# Mutating a minibinder against a cyanobacterial nucleotidyl transferase domain

A phenylalanine on a target helix presents its aromatic ring at a site that also spans strands and loops, mixing hydrophobic side chains with charged ones. The target is a polymerase nucleotidyl transferase domain-containing protein from Cyanophyceae, and its partner is a 76-residue minibinder. All structures and binding effects described here are predicted by computation, not measured in a laboratory.

Target sequence: MNTAVKNETLSILLADLKAKLIELYGDRLFSLILFGSQARGEATSDSDIDVMAILNDSVDIAKEIYRMSAIRYYFLMHYDELVSILPVSKEEYLSRASSFIRVVGREGIVL

Starting binder: MSMTEEEIKEKAEELKERFKEYAEIIEENGLLDDPDIKKDYLIAKNDVENKDPTEFSLYHLERFLNKLGRYIKRRL

Predicted structure:
């Protein structure tokens, strides 16, 4: 599979994902950031798709991951792609308090 | 092939035990600063506590754990 075909498929998936997260969260969704191997340009055919969903309110990670389950299953069912969506509060993201969030801030691509 | 209710229960327990093994390795080796590991660790941690597993939810969880296992292996 050449790079142009893979990037086109990824663009379609990411647009669909953004739309589904906007539908689920509405005004709570502050930003959606692609990170990991896809954002670094190091993706292989086995790479998953990693995104951080930044939410305006406080975040209970377990609650939001559970709420997102239907979206994650949809992408495996319809795209055969494993999509990881990590919820993070806007406050935590902007603080840059953890090394993990700092890496996402440096390498991530705002969707 | 469809899994029976008992097979689903057995598979869910198998995957929960696999996650516990990975979590121990992750903690012992200080791997939670790696973004690739941290994201899958948090999702898998949440998903192993699913009260109503289905064949598809377990297929999904197994894919996450296989990926997490590969990331752990690369960091050791």
């Amino acid at each position: 599979m050449n790079t142009a075909v893979k990037n086109e498929t990824l663009s379609i998936l990411l647009a669909d994902l953004k739309a589904k997260l906007i539908e689920l969260y509405g005004d709570r969704l502050f930003s959606l950031i692609l990170f990991g191997s896809q954002a670094r340009g190091e993706a292989t055919s086995d790479s998953d798709i990693d995104v951080m969903a930044i939410l305006n309110d406080s975040v209970d990670i377990a609650k939001e991951i559970y709420r997102m389950s239907a979206i994650r299953y949809y992408f495996l069912m319809h795209y055969d792609e494993l999509v990881s969506i990590l919820p993070v509060s806007k406050e935590e993201y902007l603080s840059r308090a953890s090394s993990f969030i700092r890496v996402v801030g440096r390498e991530g691509i705002v969707l | 092939m469809s899994m029976t209710e008992e097979e689903i229960k057995e598979k869910a327990e198998e995957l929960k035990e696999r996650f516990k093994e990975y979590a121990e390795i992750i903690e012992e080796n200080g791997l939670l600063d790696d973004p690739d590991i941290k994201k899958d660790y948090l999702i898998a941690k949440n998903d192993v506590e699913n009260k109503d597993p289905t064949e598809f939810s377990l297929y999904h969880l197994e894919r996450f754990l296989n990926k997490l296992g590969r990331y752990i292996k690369r960091r050791l």

The binder meets the target with its second and third helices. Each design is made from, and compared with, the best so far, called the reference. The starting binder is the first reference.

## Design 1: D36I

D36I, in helix 2, gives a far better predicted binder. The binder's Asp36 sits close to the like charge of target Asp50, whereas Ile36 rests against the target's Phe35 and Phe100. The mutation probably both relieves a repulsion and gives the rings a nonpolar partner. This design becomes the reference.

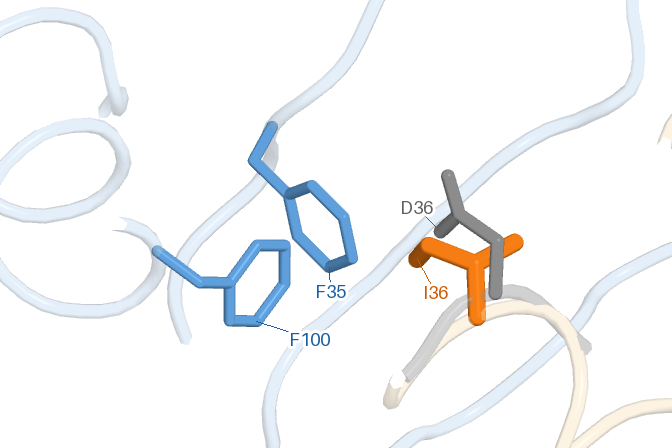
D36I beside target Phe35 and Phe100, with the old binder laid onto the new pose, the old side chain gray, the new one orange and target residues blue. These views use one predicted model apiece and draw its polar contacts as dashes; the description keeps to bonds found in a majority of the models.

## Design 2: I36K

With I36K, the design is a far poorer predicted binder. Lysine gives up isoleucine's contacts with target Phe35 and Phe100 and finds no lasting replacement, and the binder shifts on the target. Its flexible, charged side chain seems a poor substitute for a compact hydrophobic one. Ile36 stays.

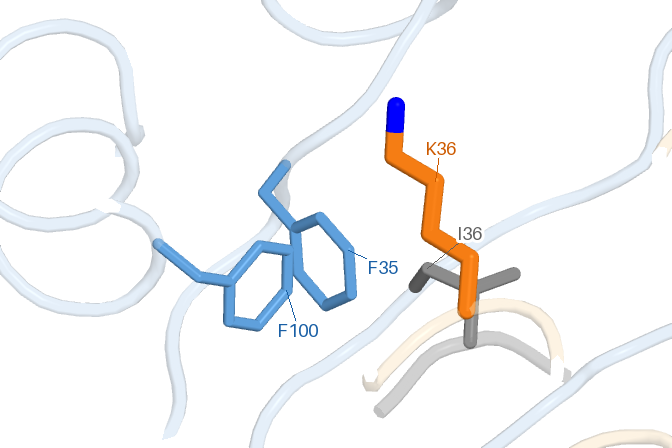
I36K with target Phe35 and Phe100.

## Design 3: F56Y/K67T

The helix 3 pair F56Y/K67T makes a far poorer predicted binder. In the reference, binder Phe56 lies against target Tyr73, Leu76 and Met77, while binder Lys67 forms salt bridges with target Asp48 and Asp50. The variant cannot be placed reliably, so its contacts are unknown. Losing the positive charge is a plausible cause, but the two mutations are not separated here. Neither is kept.

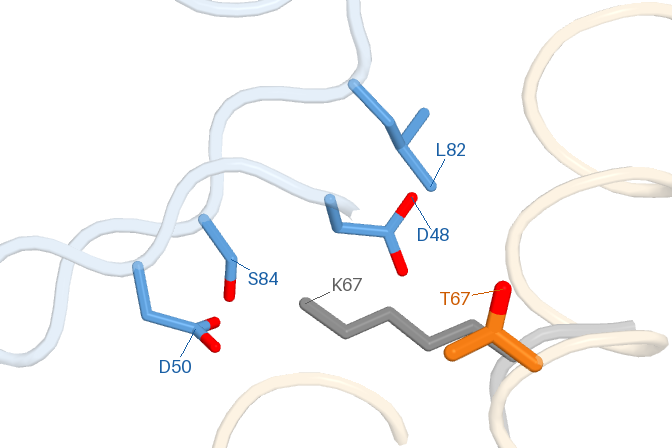
K67T, with the variant laid onto the earlier design's pose, near target Asp48, Asp50, Leu82 and Ser84.

## Design 4: K39L

K39L yields a better predicted binder. On helix 2, Lys39 makes a salt bridge to target Asp50 and a hydrogen bond to target Ser84. Leucine trades these for packing against the target's Ile65 and its strand residues Ser84, Ile85 and Leu86. Burying a charge means stripping away water, so nonpolar packing may be worth more here than the ion pair. The reference now carries D36I/K39L.

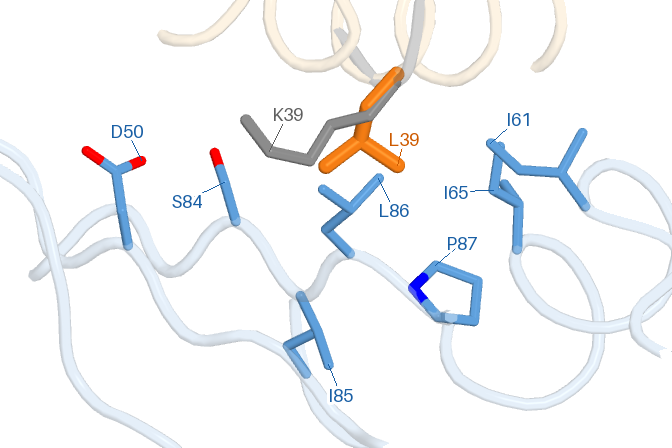
K39L among target Asp50, Ile65, Ser84, Ile85 and Leu86.

## Design 5: H60Y

The H60Y design is a poorer predicted binder. His60, on helix 3, touches target Tyr73 and Leu76. Tyrosine keeps both, reaches target Leu82 and hydrogen-bonds to target Arg72. However, the binder's Arg63 loses its packing on Leu76 and Leu82, and its Phe64 leaves Arg72. The larger ring may gain contacts at its neighbors' expense. His60 is retained.

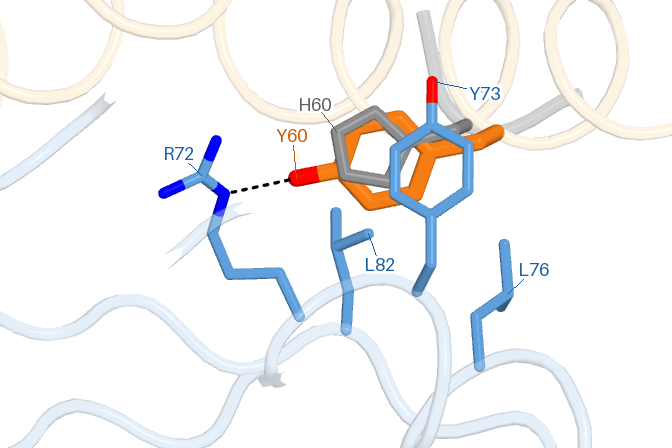
H60Y with target Arg72, Tyr73, Leu76 and Leu82.

## Design 6: K67Y

K67Y produces a far poorer predicted binder. Binder Lys67 forms a salt bridge with target Asp50 and a hydrogen bond with target Ser84. Tyrosine loses both, although it still touches the target's Asp48 and Leu82 and hydrogen-bonds to Asp48. Binder Arg70 also loses its salt bridge to Asp48. A neutral hydroxyl apparently cannot replace a positive charge in this acidic patch, and Lys67 stays.

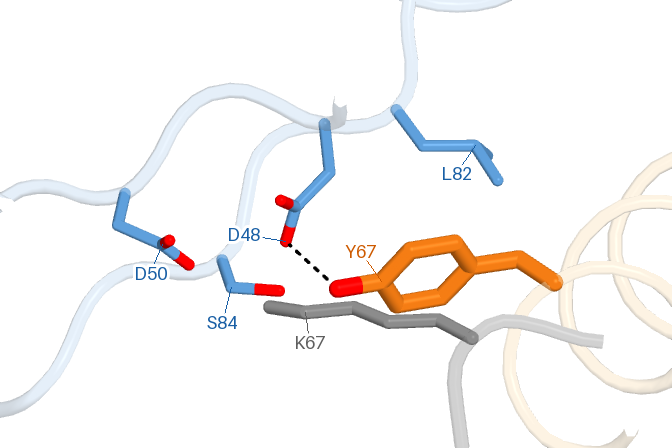
K67Y beside target Asp48, Asp50, Leu82 and Ser84.

## Design 7: L39V/I43W

Combining L39V/I43W in helix 2 gives a far poorer predicted binder. Of leucine's partners, the shorter Val39 keeps only target Leu86. Trp43 retains isoleucine's contacts with target Ile65 and Arg72 and adds Met68 and Ser69, while some helix 3 packing disappears. Too little reach at 39, too much bulk at 43, or both could be responsible. The pair is dropped.

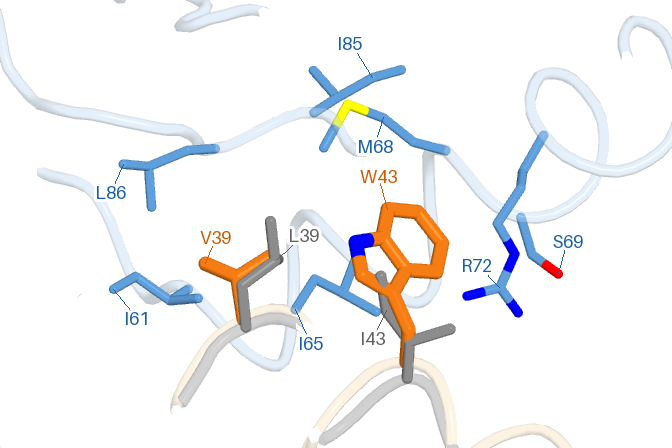
L39V/I43W with target Ile65, Met68, Ser69, Arg72 and Leu86.

## Design 8: L39F

L39F results in a far poorer predicted binder. Phenylalanine keeps all of leucine's partners and adds target Ile61 and Pro87, while binder Leu42 loses touch with Ile61. The contacts alone do not explain so large a drop, though the rigid ring may fit the space badly. Leu39 remains.

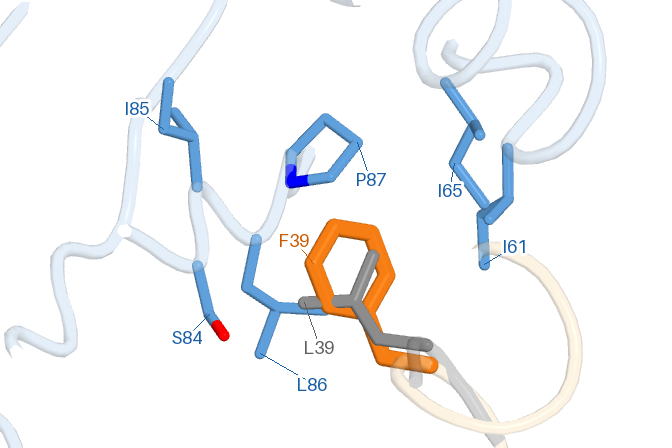
L39F among target Ile61, Ile65 and Ser84 through Pro87.

## Design 9: F56D

With F56D, the design is a poorer predicted binder. The binder's Phe56 covers Tyr73, Leu76 and Met77 on a target helix, but aspartate reaches only Met77. A short, charged side chain probably leaves this largely nonpolar surface less well covered. The reference keeps Phe56.

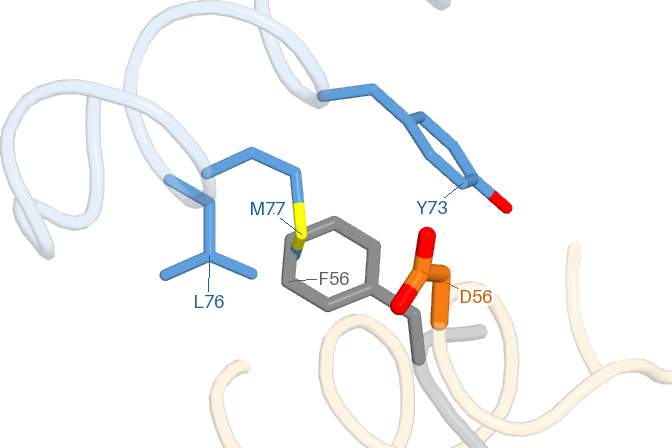
F56D against target Tyr73, Leu76 and Met77.

## Design 10: L42I

L42I gives a comparable predicted binder. Leu42, on helix 2, contacts target Ile61 and Ile65. Isoleucine touches only Ile65, and the neighboring binder Ile43 loses its own contact with that residue. This small rearrangement of hydrophobic packing appears to be tolerated, but it is not carried forward.

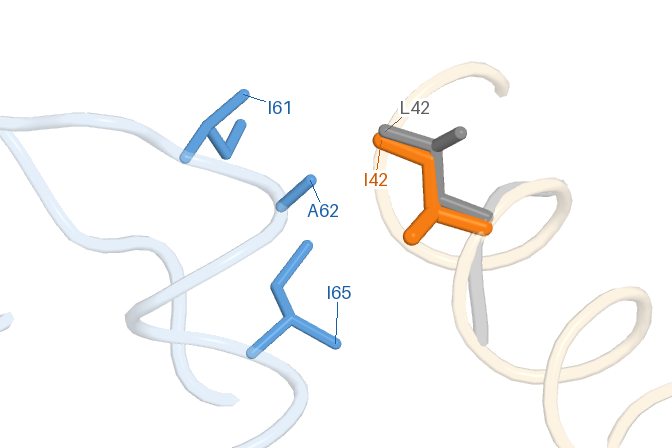
L42I near target Ile61, Ala62 and Ile65.

## Design 11: R70A

R70A makes a poorer predicted binder. Arg70, on helix 3, forms a salt bridge with Asp48 in a target loop, while alanine has no persistent target contact. Binder Ser57 and Arg63 also lose some packing. The result suggests that positive charge facing this loop is useful, and Arg70 is kept.

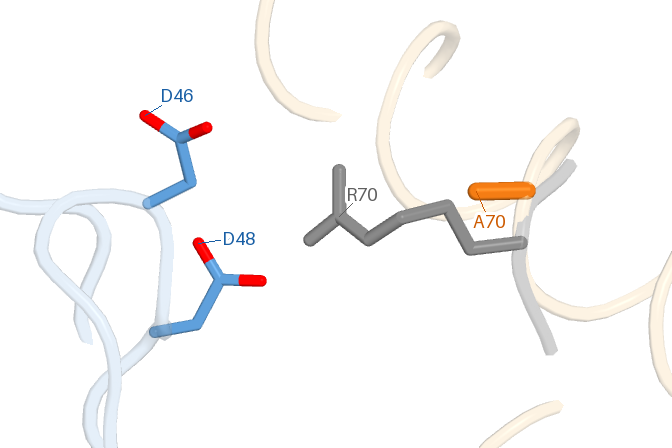
R70A with target Asp46 and Asp48.

## Design 12: P35I

The P35I design is a far poorer predicted binder. Binder Pro35 rests on target Phe100, but the variant has no dependable modelled placement, so there are no new contacts to explain the loss. Proline restricts the backbone and often suits the beginning of a helix, so it may help to shape helix 2. Pro35 stays.

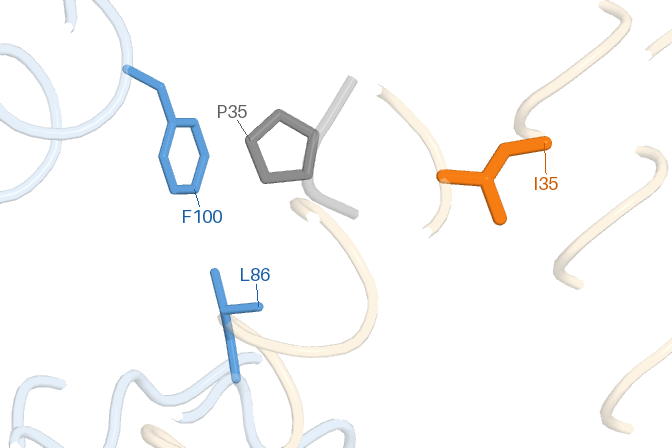
P35I, with the variant laid onto the earlier design's pose, beside target Leu86 and Phe100.

## Design 13: S57M

S57M leaves predicted binding about the same. Ser57, on helix 3, lies against target Tyr73, and the longer methionine only grazes that ring. This contact seems to contribute little, and the reference is unchanged.

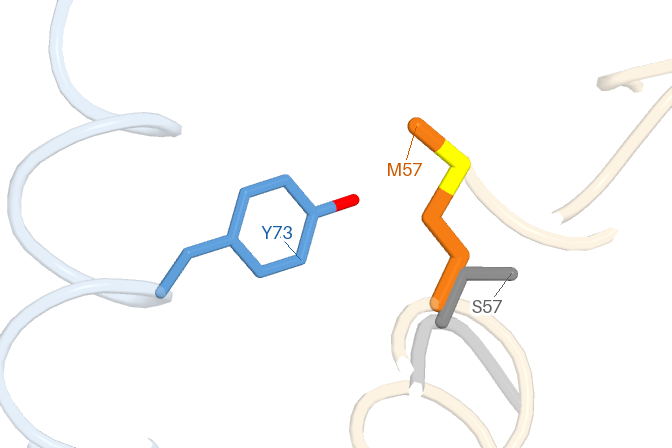
S57M next to target Tyr73.

## Design 14: I36H/Y59W

Together, I36H/Y59W give a far poorer predicted binder. Binder His36 keeps contact with target Phe35 but loses Phe100. On helix 3, Trp59 still touches target Leu76 but lacks tyrosine's hydrogen bond to target Asp80. Either loss could matter, as could the packing lost elsewhere along helix 3. Neither mutation is kept.

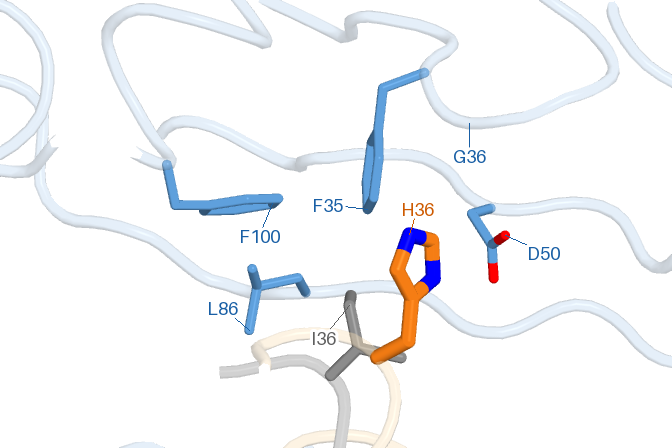
I36H with target Phe35, Asp50, Leu86 and Phe100.

## Design 15: I36R/Y59A

I36R/Y59A yields a poorer predicted binder. Binder Arg36 maintains contact with target Phe35 and Phe100, perhaps because its flat charged group can lie against aromatic rings. Binder Ala59 loses tyrosine's links to target Leu76 and Asp80. The retained packing may explain why the drop is milder than for I36H/Y59W, but both positions differ between those designs. Ile36 and Tyr59 remain.

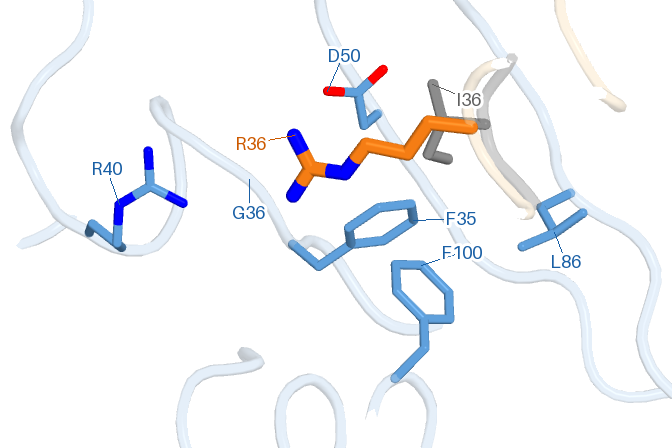
I36R with target Phe35, Arg40, Asp50, Leu86 and Phe100.

## Design 16: D40L/F64V

The D40L/F64V design is a better predicted binder. On helix 2, Asp40 hydrogen-bonds to target Ser84, which leucine merely brushes. On helix 3, Val64 keeps phenylalanine's contact with target Leu82 but not with Arg72. Meanwhile, binder Arg63 and Lys67 gain hydrogen bonds to the target backbone at Asp80 and Ile49, respectively, and binder Pro35 reaches target Leu86.

Removing a negative charge near the acidic patch, trimming a bulky ring, or both may let the helices settle more favorably. The mutations pass together into the new reference.

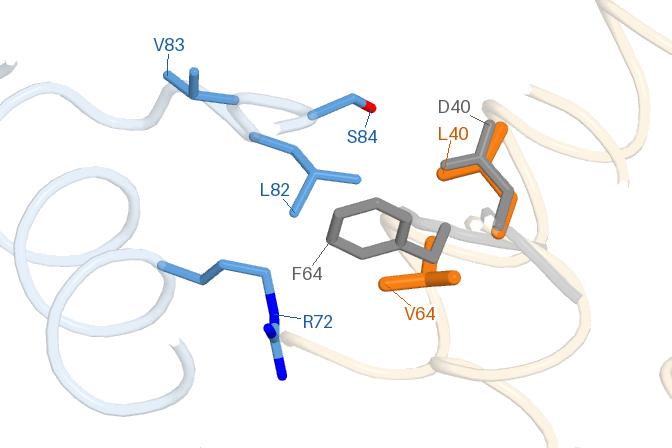
D40L/F64V near target Arg72, Leu82, Val83 and Ser84.

## Design 17: R74V

R74V gives an essentially equivalent predicted binder. Arg74, near the end of helix 3, forms a salt bridge with target Asp48, and valine makes no stable contact. The bridge may be dispensable because binder Lys67 and Arg70 already engage that aspartate. The reference keeps Arg74.

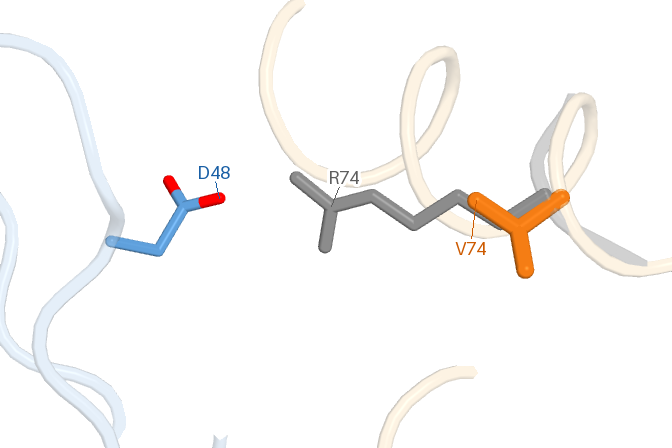
R74V beside target Asp48.

## The design carrying D36I/K39L/D40L/F64V

Design 16 is the best overall, and a far better predicted binder than the start. Its interface is modelled with confidence.

Final binder: MSMTEEEIKEKAEELKERFKEYAEIIEENGLLDDPIIKLLYLIAKNDVENKDPTEFSLYHLERVLNKLGRYIKRRL

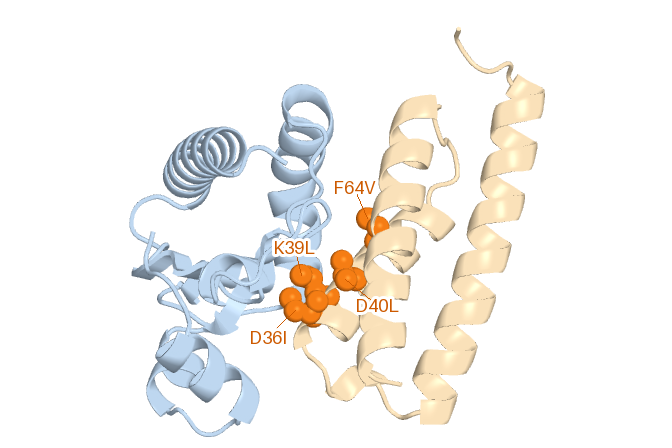
The whole final complex, with the target pale blue, the binder pale orange and the side chains that differ from the start as orange spheres.

## What this target wants from a binder

On binder helix 2, the predictions favor a nonpolar face of moderate-sized side chains. In the final model, Pro35 meets target Leu86 and Phe100, Ile36 meets target Phe35 and Leu86, and Leu39 spans target Ile65, Ser84 and Leu86. Binder Leu42 and Ile43 extend this face around target Ile65.

On helix 3, they favor aromatic packing followed by positive charge. Binder Phe56, Tyr59 and His60 cover the target helix around Leu76. Binder Arg63, Lys67 and Arg70 then pair with target Asp80, Asp50 and Asp48, respectively, with single mutations supporting the roles of Lys67 and Arg70. Binder Leu40 and Val64 are favored as a pair, while positions 42, 57 and 74 tolerate the substitutions tried.

The predictions argue against aspartate or lysine at binder position 36, lysine or phenylalanine at 39, isoleucine at 35, aspartate at 56, tyrosine at 60, and the neutral replacements tried at 67 and 70. They favor side chains matched to the local size and charge of the target over larger ones that simply touch more of it.